# Mutating a minibinder against a Cupin 2 conserved barrel domain-containing protein from Pseudomonadota

Target sequence: MIEHNQNPTNSNRIIPCRVASRQEMLTRVARFADLRGASTGLPDMNHPLGVRTLMNVIGFAPPEEGGLSPVGSAASAAAAIAINEGFNLGFASAKPGCGAFAHVHDTNETFMPLTGRWRFFFNEGSEQEHVDLGPYDVISMPAGIARGFENITEGDPEAESLLLYVIAGTQPKVEYTENAVQRFAPYQPNTQ

Starting binder: MLSEKGQKFLEKAKEKLRAKGIDPDDPNHKLEPFNAYESPDGYLDLYLKNKKTKLVSFFQFKFK

In silico complex, binder last:
Amino acid sequence: MIEHNQNPTNSNRIIPCRVASRQEMLTRVARFADLRGASTGLPDMNHPLGVRTLMNVIGFAPPEEGGLSPVGSAASAAAAIAINEGFNLGFASAKPGCGAFAHVHDTNETFMPLTGRWRFFFNEGSEQEHVDLGPYDVISMPAGIARGFENITEGDPEAESLLLYVIAGTQPKVEYTENAVQRFAPYQPNTQ
Amino acid sequence: MLSEKGQKFLEKAKEKLRAKGIDPDDPNHKLEPFNAYESPDGYLDLYLKNKKTKLVSFFQFKFK
Repeated sequence: MIEHNQNPTNSNRIIPCRVASRQEMLTRVARFADLRGASTGLPDMNHPLGVRTLMNVIGFAPPEEGGLSPVGSAASAAAAIAINEGFNLGFASAKPGCGAFAHVHDTNETFMPLTGRWRFFFNEGSEQEHVDLGPYDVISMPAGIARGFENITEGDPEAESLLLYVIAGTQPKVEYTENAVQRFAPYQPNTQ
Repeated sequence: MLSEKGQKFLEKAKEKLRAKGIDPDDPNHKLEPFNAYESPDGYLDLYLKNKKTKLVSFFQFKFK
């Protein structure tokens, strides 16, 4: 009964197209100047070298009950575009010497510095290596690889630098390495 | 050492982990409480260390 297709030449369009209202599209706009930063919610942020601000722009589904959000509970709750797009996107701001400790995601995580210089390390122990990137350079971290970063900008130690991060998936997970935990565990609130 | 109330929170946390498919009694796992607030709106913070992967998950469970 397939032989009665009345519009065969036009039936092969594979990308649906529609008109979006202005109202719909404005919910998908975030202006950098209006972003709210969060400097808590991840355990490595309690370490002096883990201090940073996350500005969550495009969110993802919250973690399962009790679990840790890859951007921390505070930044996760403050997504400027609270729409699940199959990836998260945001910015991190940190002073020289500060960054994220070694951690792993179950999805890709991609970084692009916007200002300053940044060290991106991968693997651990004898296998650990790094690359140093400047503005508009990009590194794509595969799932299952221990990774982290550090602002290595020279000059004013109080000047913050900015990078963009993208975390793939609708509900990405995060785990820290044992070595990272050993470094930041003394700085958790109950161990003062 | 957790108090008796804190130990009850830990047992409830283990039940929540099992519901997620995470066996807290797996010999490759080490579940370590590291912060507990034992008031009526209490919570328990946990490391779940995996001896095979050398990775650590963080959990916070709130109890009422």

All structures and outcomes here were computed by a structure prediction model, not measured, and real binding may differ.

## Round 1

Y47→E, F58→L and F61→L were predicted to be very detrimental to binding relative to the baseline, the starting design. Binder F58 had sat among target P43, L68, Y176, V181 and F184, while Y47 lay against target V181 and F61 against G66. The variant could not be placed reliably. Losing these rings and putting a charge beside a valine may have weakened a largely hydrophobic interface.

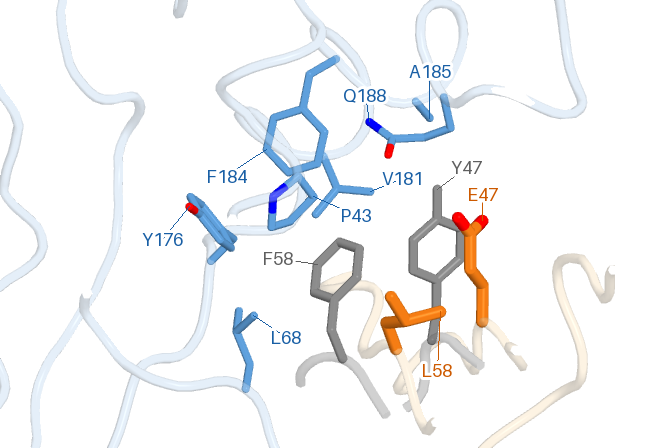
F58→L and Y47→E laid onto the earlier pose near target P43, Y176 and V181, with old side chains gray, new ones orange and target residues blue. Here and below, any dashes link polar atoms that lie close in one sampled model; the discussion ignores those that don't recur across predictions.

## Round 2

The variant with L55→I and F58→D engaged the target far less strongly than the baseline in the prediction. Binder L55 had rested against target V104, E175 and T177. No dependable binding mode emerged, but burying aspartate in the nonpolar site of F58 would be costly, making it the more obvious suspect.

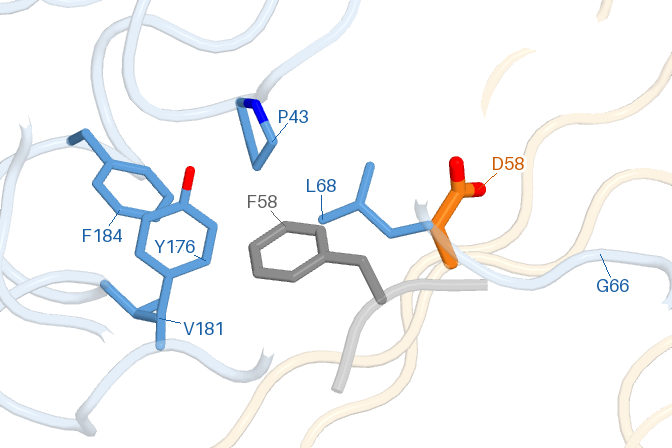
F58→D laid onto the earlier pose, among target P43, L68, Y176 and F184.

## Round 3

K16→E, K20→R and L55→Y were expected to impair binding severely. On the binder's first helix, K16 had formed a salt bridge with target E65, and K20 with E64. The new pose was uncertain. Glutamate at 16 could have turned attraction into repulsion, and tyrosine could have crowded the site of L55.

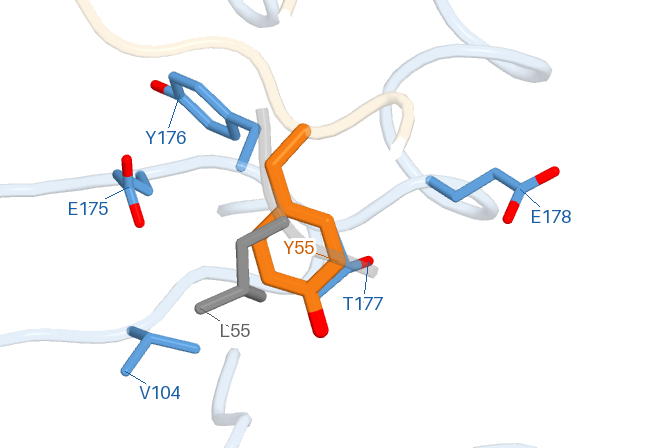
L55→Y with target V104, E175 and T177.

## Round 4

With Y47→T and L55→I, the binder was predicted to bind much worse, and its position on the target was unresolved. Threonine may have been too short to reach target V181, and isoleucine branches closer to the backbone than leucine does. L55→I had now appeared in two poor variants, though never alone.

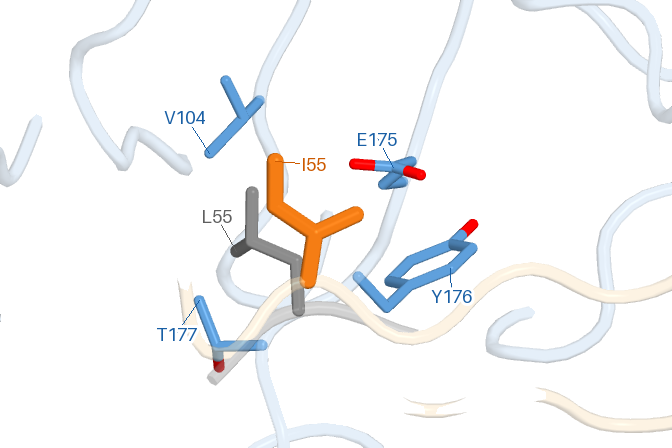
L55→I laid onto the earlier pose, beside target V104, E175 and T177.

## Round 5

K20→L, F34→Y and N50→M were computed to be highly unfavorable for binding. Binder F34 had leaned on target Q188, and N50 had only grazed E178. Leucine at 20 could keep neither the salt bridge to target E64 nor the hydrogen bond to the E65 backbone, a plausible cost, although there was no trustworthy pose to inspect.

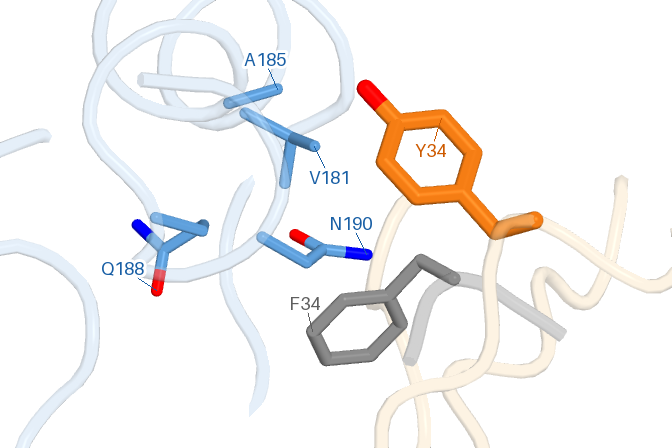
F34→Y laid onto the earlier pose, near target A185 and Q188.

## Round 6

The variant carrying K51→E, T53→N and K54→G engaged the target much more weakly than the baseline in the model. Binder loop residues 51 and 53 had made no lasting contact, whereas K54 met target E178 through both packing and a backbone hydrogen bond. Removing positive charge near that glutamate, or loosening the turn, might explain why no clear binding mode was found.

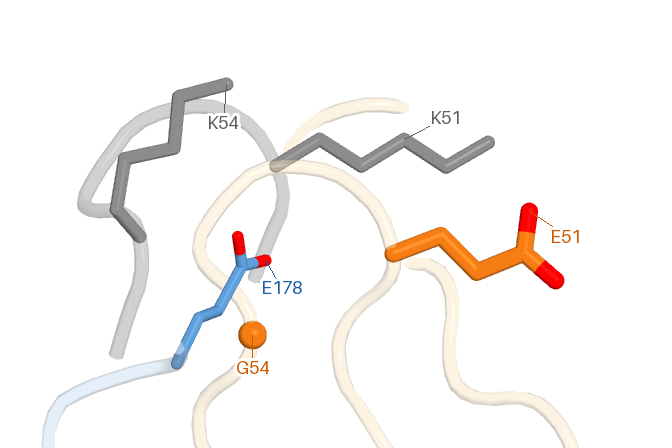
K54→G and K51→E laid onto the earlier pose, with target E178.

## Round 7

K20→Q, L55→E and F58→W were predicted to impair binding greatly. The pose was again unreliable, leaving several candidate causes. Glutamine gave up the charge that paired with target E64, glutamate at 55 would face target E175, and tryptophan may have fitted poorly where phenylalanine had been.

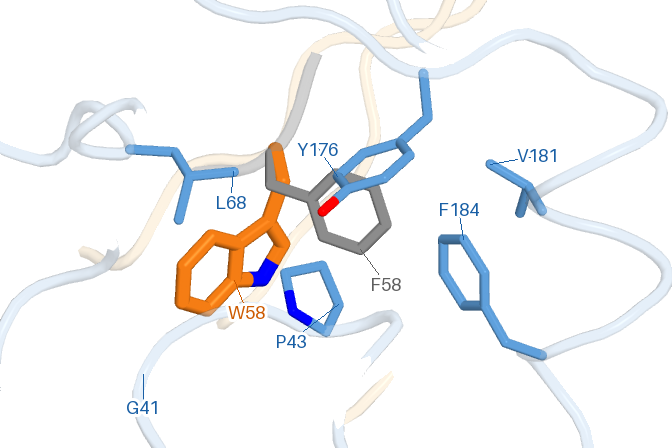
F58→W laid onto the earlier pose, among target P43, L68, Y176 and F184.

## Round 8

Given F58→M and F61→N, the binder was expected to bind far worse. Both mutations removed rings from its third strand, one from the hydrophobic patch around target Y176 and one from beside G66. Flexible methionine and polar asparagine may have been poor substitutes, but the complex was too uncertain to say.

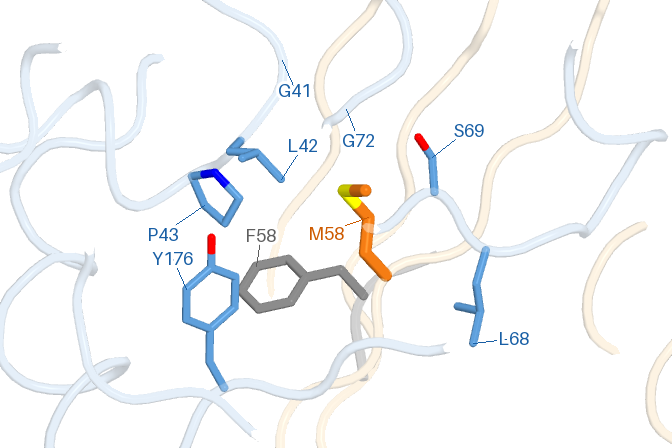
F58→M with target P43, L68 and Y176.

## Round 9

V56→F, F58→L and Q60→Y were likely, by the prediction, to be very detrimental to binding. Binder V56 and Q60 had made backbone hydrogen bonds to target Y176 and G66, respectively. The variant had no convincing placement. A ring at 56, where valine fitted against target E178 and V181, could have pushed the paired strands apart.

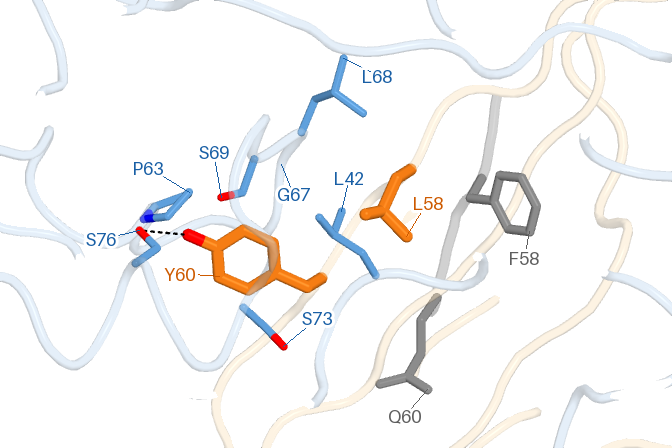
F58→L and Q60→Y near target P63, G67 and L68.

## Round 10

The variant with F34→Q and Y47→L engaged the target more strongly than the baseline in the model, and replaced it. Binder residue 34 gave up its contact with target Q188 and merely brushed Q192, while L47 kept only a faint contact with V181. These thinner contacts did not explain the gain. Leucine did preserve a nonpolar character at 47, which the earlier glutamate and threonine had not.

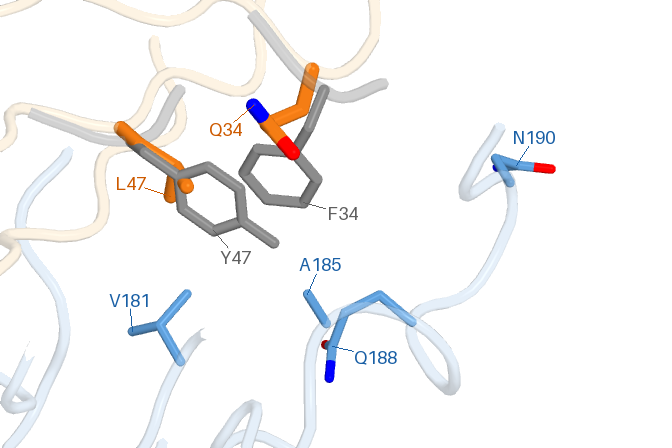
Y47→L and F34→Q with target V181, A185 and Q188.

## Round 11

L10→Y, S39→D and V56→I were predicted to impair binding substantially. Binder I56 kept valine's backbone bond to target Y176 and its contacts with E178 and V181, and K20 settled against target E65. Positions 10 and 39 had no persistent target contact before or after. The interface thus offered no explanation, and the cost may have lain within the binder's own fold.

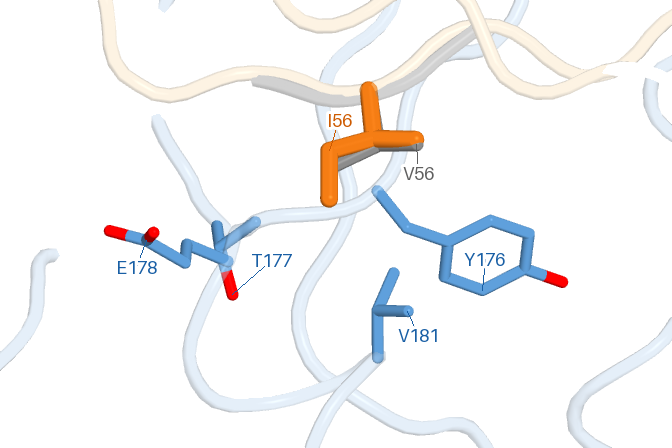
V56→I beside target Y176, E178 and V181.

## Round 12

With Q34→Y, N35→L and K54→G, the binder was expected to bind better, and this became the baseline. The pose shifted. Binder Y34 now lay against target A185 and P186, and the backbones of L35 and A36 bonded to Q192. Binder M1 made a backbone bond to target T191, and L2 met Q192.

In exchange, G54 almost lost touch with target E178, K16 stopped resting on E65, and K20 lost its salt bridge to E64. The new hold on the target's C-terminal tail apparently outweighed these losses. Y34 and G54 had both appeared in poor variants, so their value seemed to depend on context.

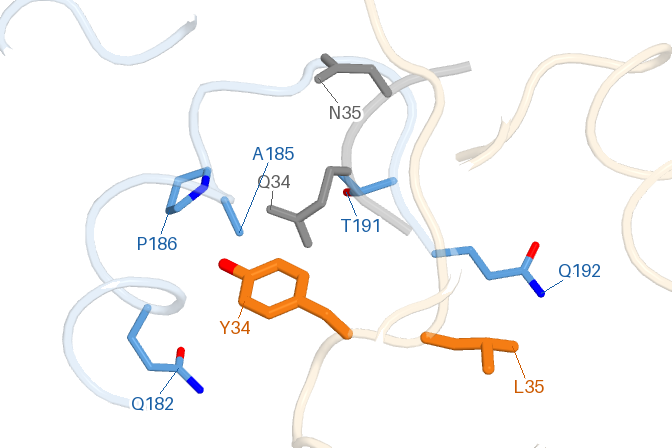
Q34→Y and N35→L near target A185, P186 and Q192, with the old binder laid onto the new pose.

## Round 13

A36→K, S57→K and F58→Q were predicted to be detrimental to binding. Binder K36 added contact with target Q192, and K57 replaced serine's hydrogen bond to E175 with a salt bridge. However, Q58 retained only target P43 and L68, losing Y176, V181 and F184. Contacts along the target's tail were also rearranged. A polar amide in the hydrophobic patch may have cost more than the lysines gained.

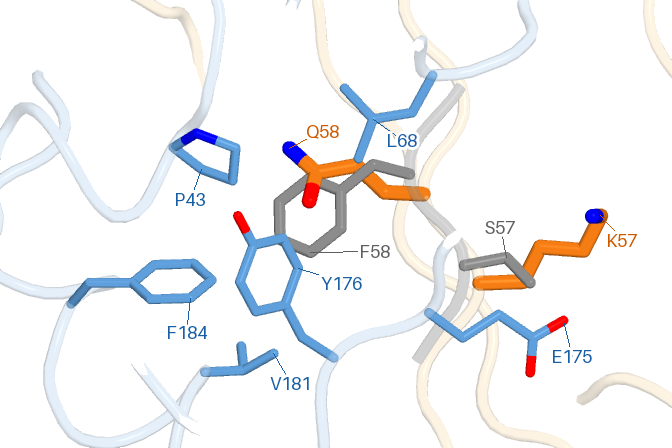
F58→Q and S57→K with target P43, L68, E175 and Y176.

## Round 14

The variant carrying L31→F, V56→I and F58→V engaged the target more strongly in the prediction and became the baseline. Binder V58 no longer reached target V181 or F184, but it kept P43, L68 and Y176 and gained a backbone bond to L68. I56 preserved valine's contacts, while F31 withdrew from target E178 and V181.

Elsewhere, binder L47 closed onto target V181, E38 and P40 engaged P189, and K20 lost its bond to the E65 backbone. Valine, being small and suited to strands, may have let the backbones approach, though no mutation was isolated. The E38, P40 and L47 gains had also appeared in round 13, so they were not sufficient alone.

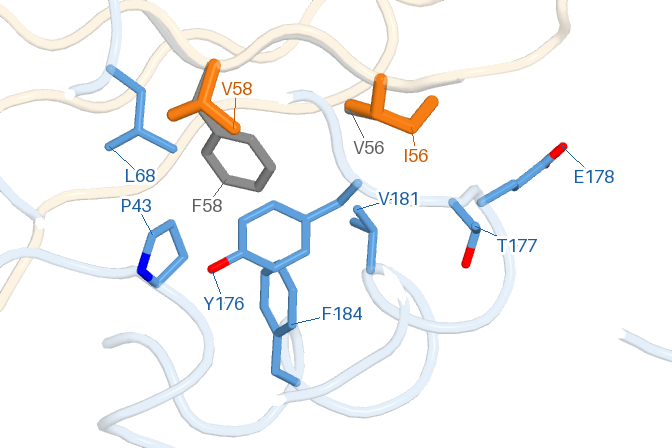
F58→V and V56→I among target P43, L68, Y176 and V181.

## Round 15

S3→H, Y34→F and Y37→I were expected to impair binding. In the current baseline, binder Y34 hydrogen-bonded to target E178 and Q182. Phenylalanine kept the ring's contacts with E178 and V181 but lost those bonds. I37 retained target Q188 but not T191, and binder E38 lost its backbone bond to P189. A new hydrogen bond from H3 to target N190 apparently did not compensate.

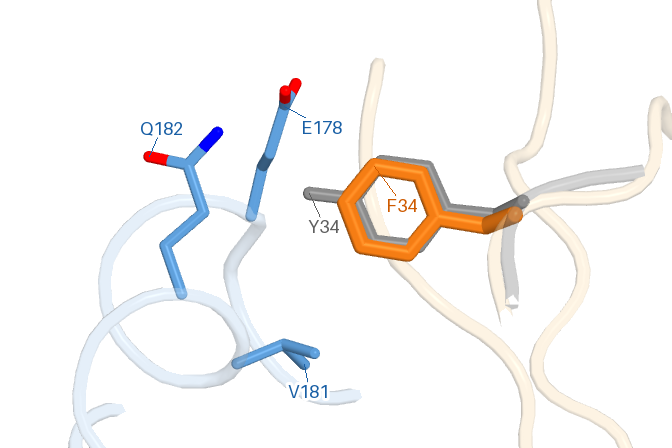
Y34→F beside target E178, V181 and Q182.

## Round 16

With L10→D and D41→E, the binder was predicted to bind much worse. Binder E41 added hydrogen bonds to target T40 and the G41 backbone, but M1, L2 and A36 lost contacts with target T191 and Q192. L10 had only skimmed Q192, and D10 made no regular contact. Since tyrosine here had also accompanied a large drop, leucine may have supported the binder structure that held the tail.

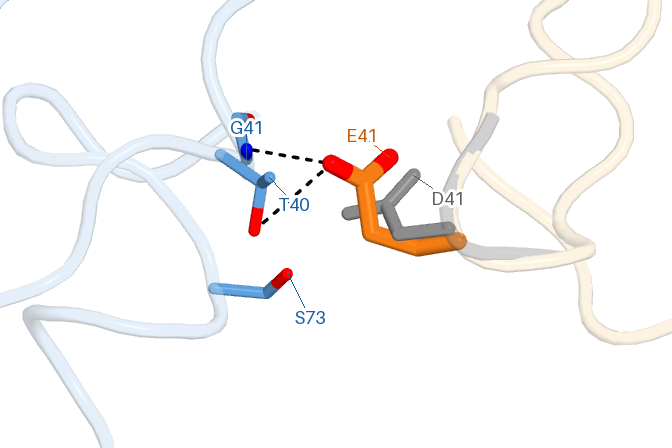
D41→E with target T40, G41 and S73.

## What the target wants from a binder

The best design came from round 14 and carried L31→F, F34→Y, N35→L, Y47→L, K54→G, V56→I and F58→V. It was predicted to bind far better than the start, with a confidently modelled interface.

Final binder: MLSEKGQKFLEKAKEKLRAKGIDPDDPNHKFEPYLAYESPDGYLDLLLKNKKTGLISVFQFKFK

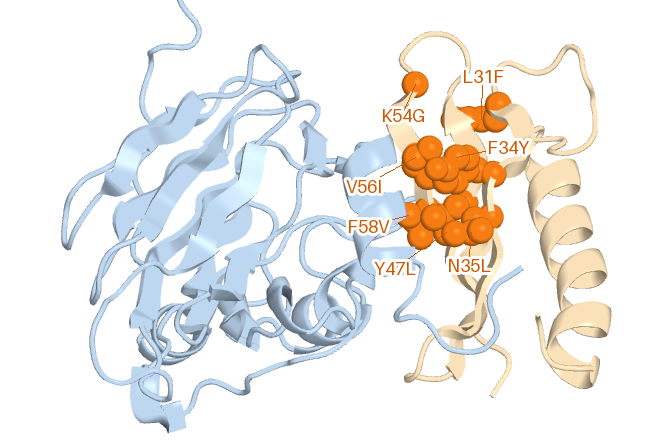
The whole final complex, with the target pale blue, the binder pale orange and side chains that differ from the start as orange spheres.

The predictions favored backbone pairing in two regions. Binder residues 56, 58 and 60 bonded to target Y176, L68 and G66, while residues 1, 36 and 38 held the tail from P189 to Q192.

Around that framework, they favored moderately sized nonpolar side chains: leucine at 55 against target V104 and T177, leucine at 47 and isoleucine at 56 against V181, and valine at 58 against P43, L68 and Y176. Tyrosine suited 34, where it bonded to target E178 and Q182, and 37, beside Q188 and T191. Binder K49 and S57 supplied partners for target E178 and E175.

The predictions argued against charged or polar residues at binder positions 47 and 58, replacing L55 or L10, and trading the hold on the tail for isolated hydrogen bonds. Hydrophobicity alone was no guarantee at 58, where leucine, methionine and tryptophan all appeared in poor variants. Because mutations always came in groups, each of these preferences remains an inference.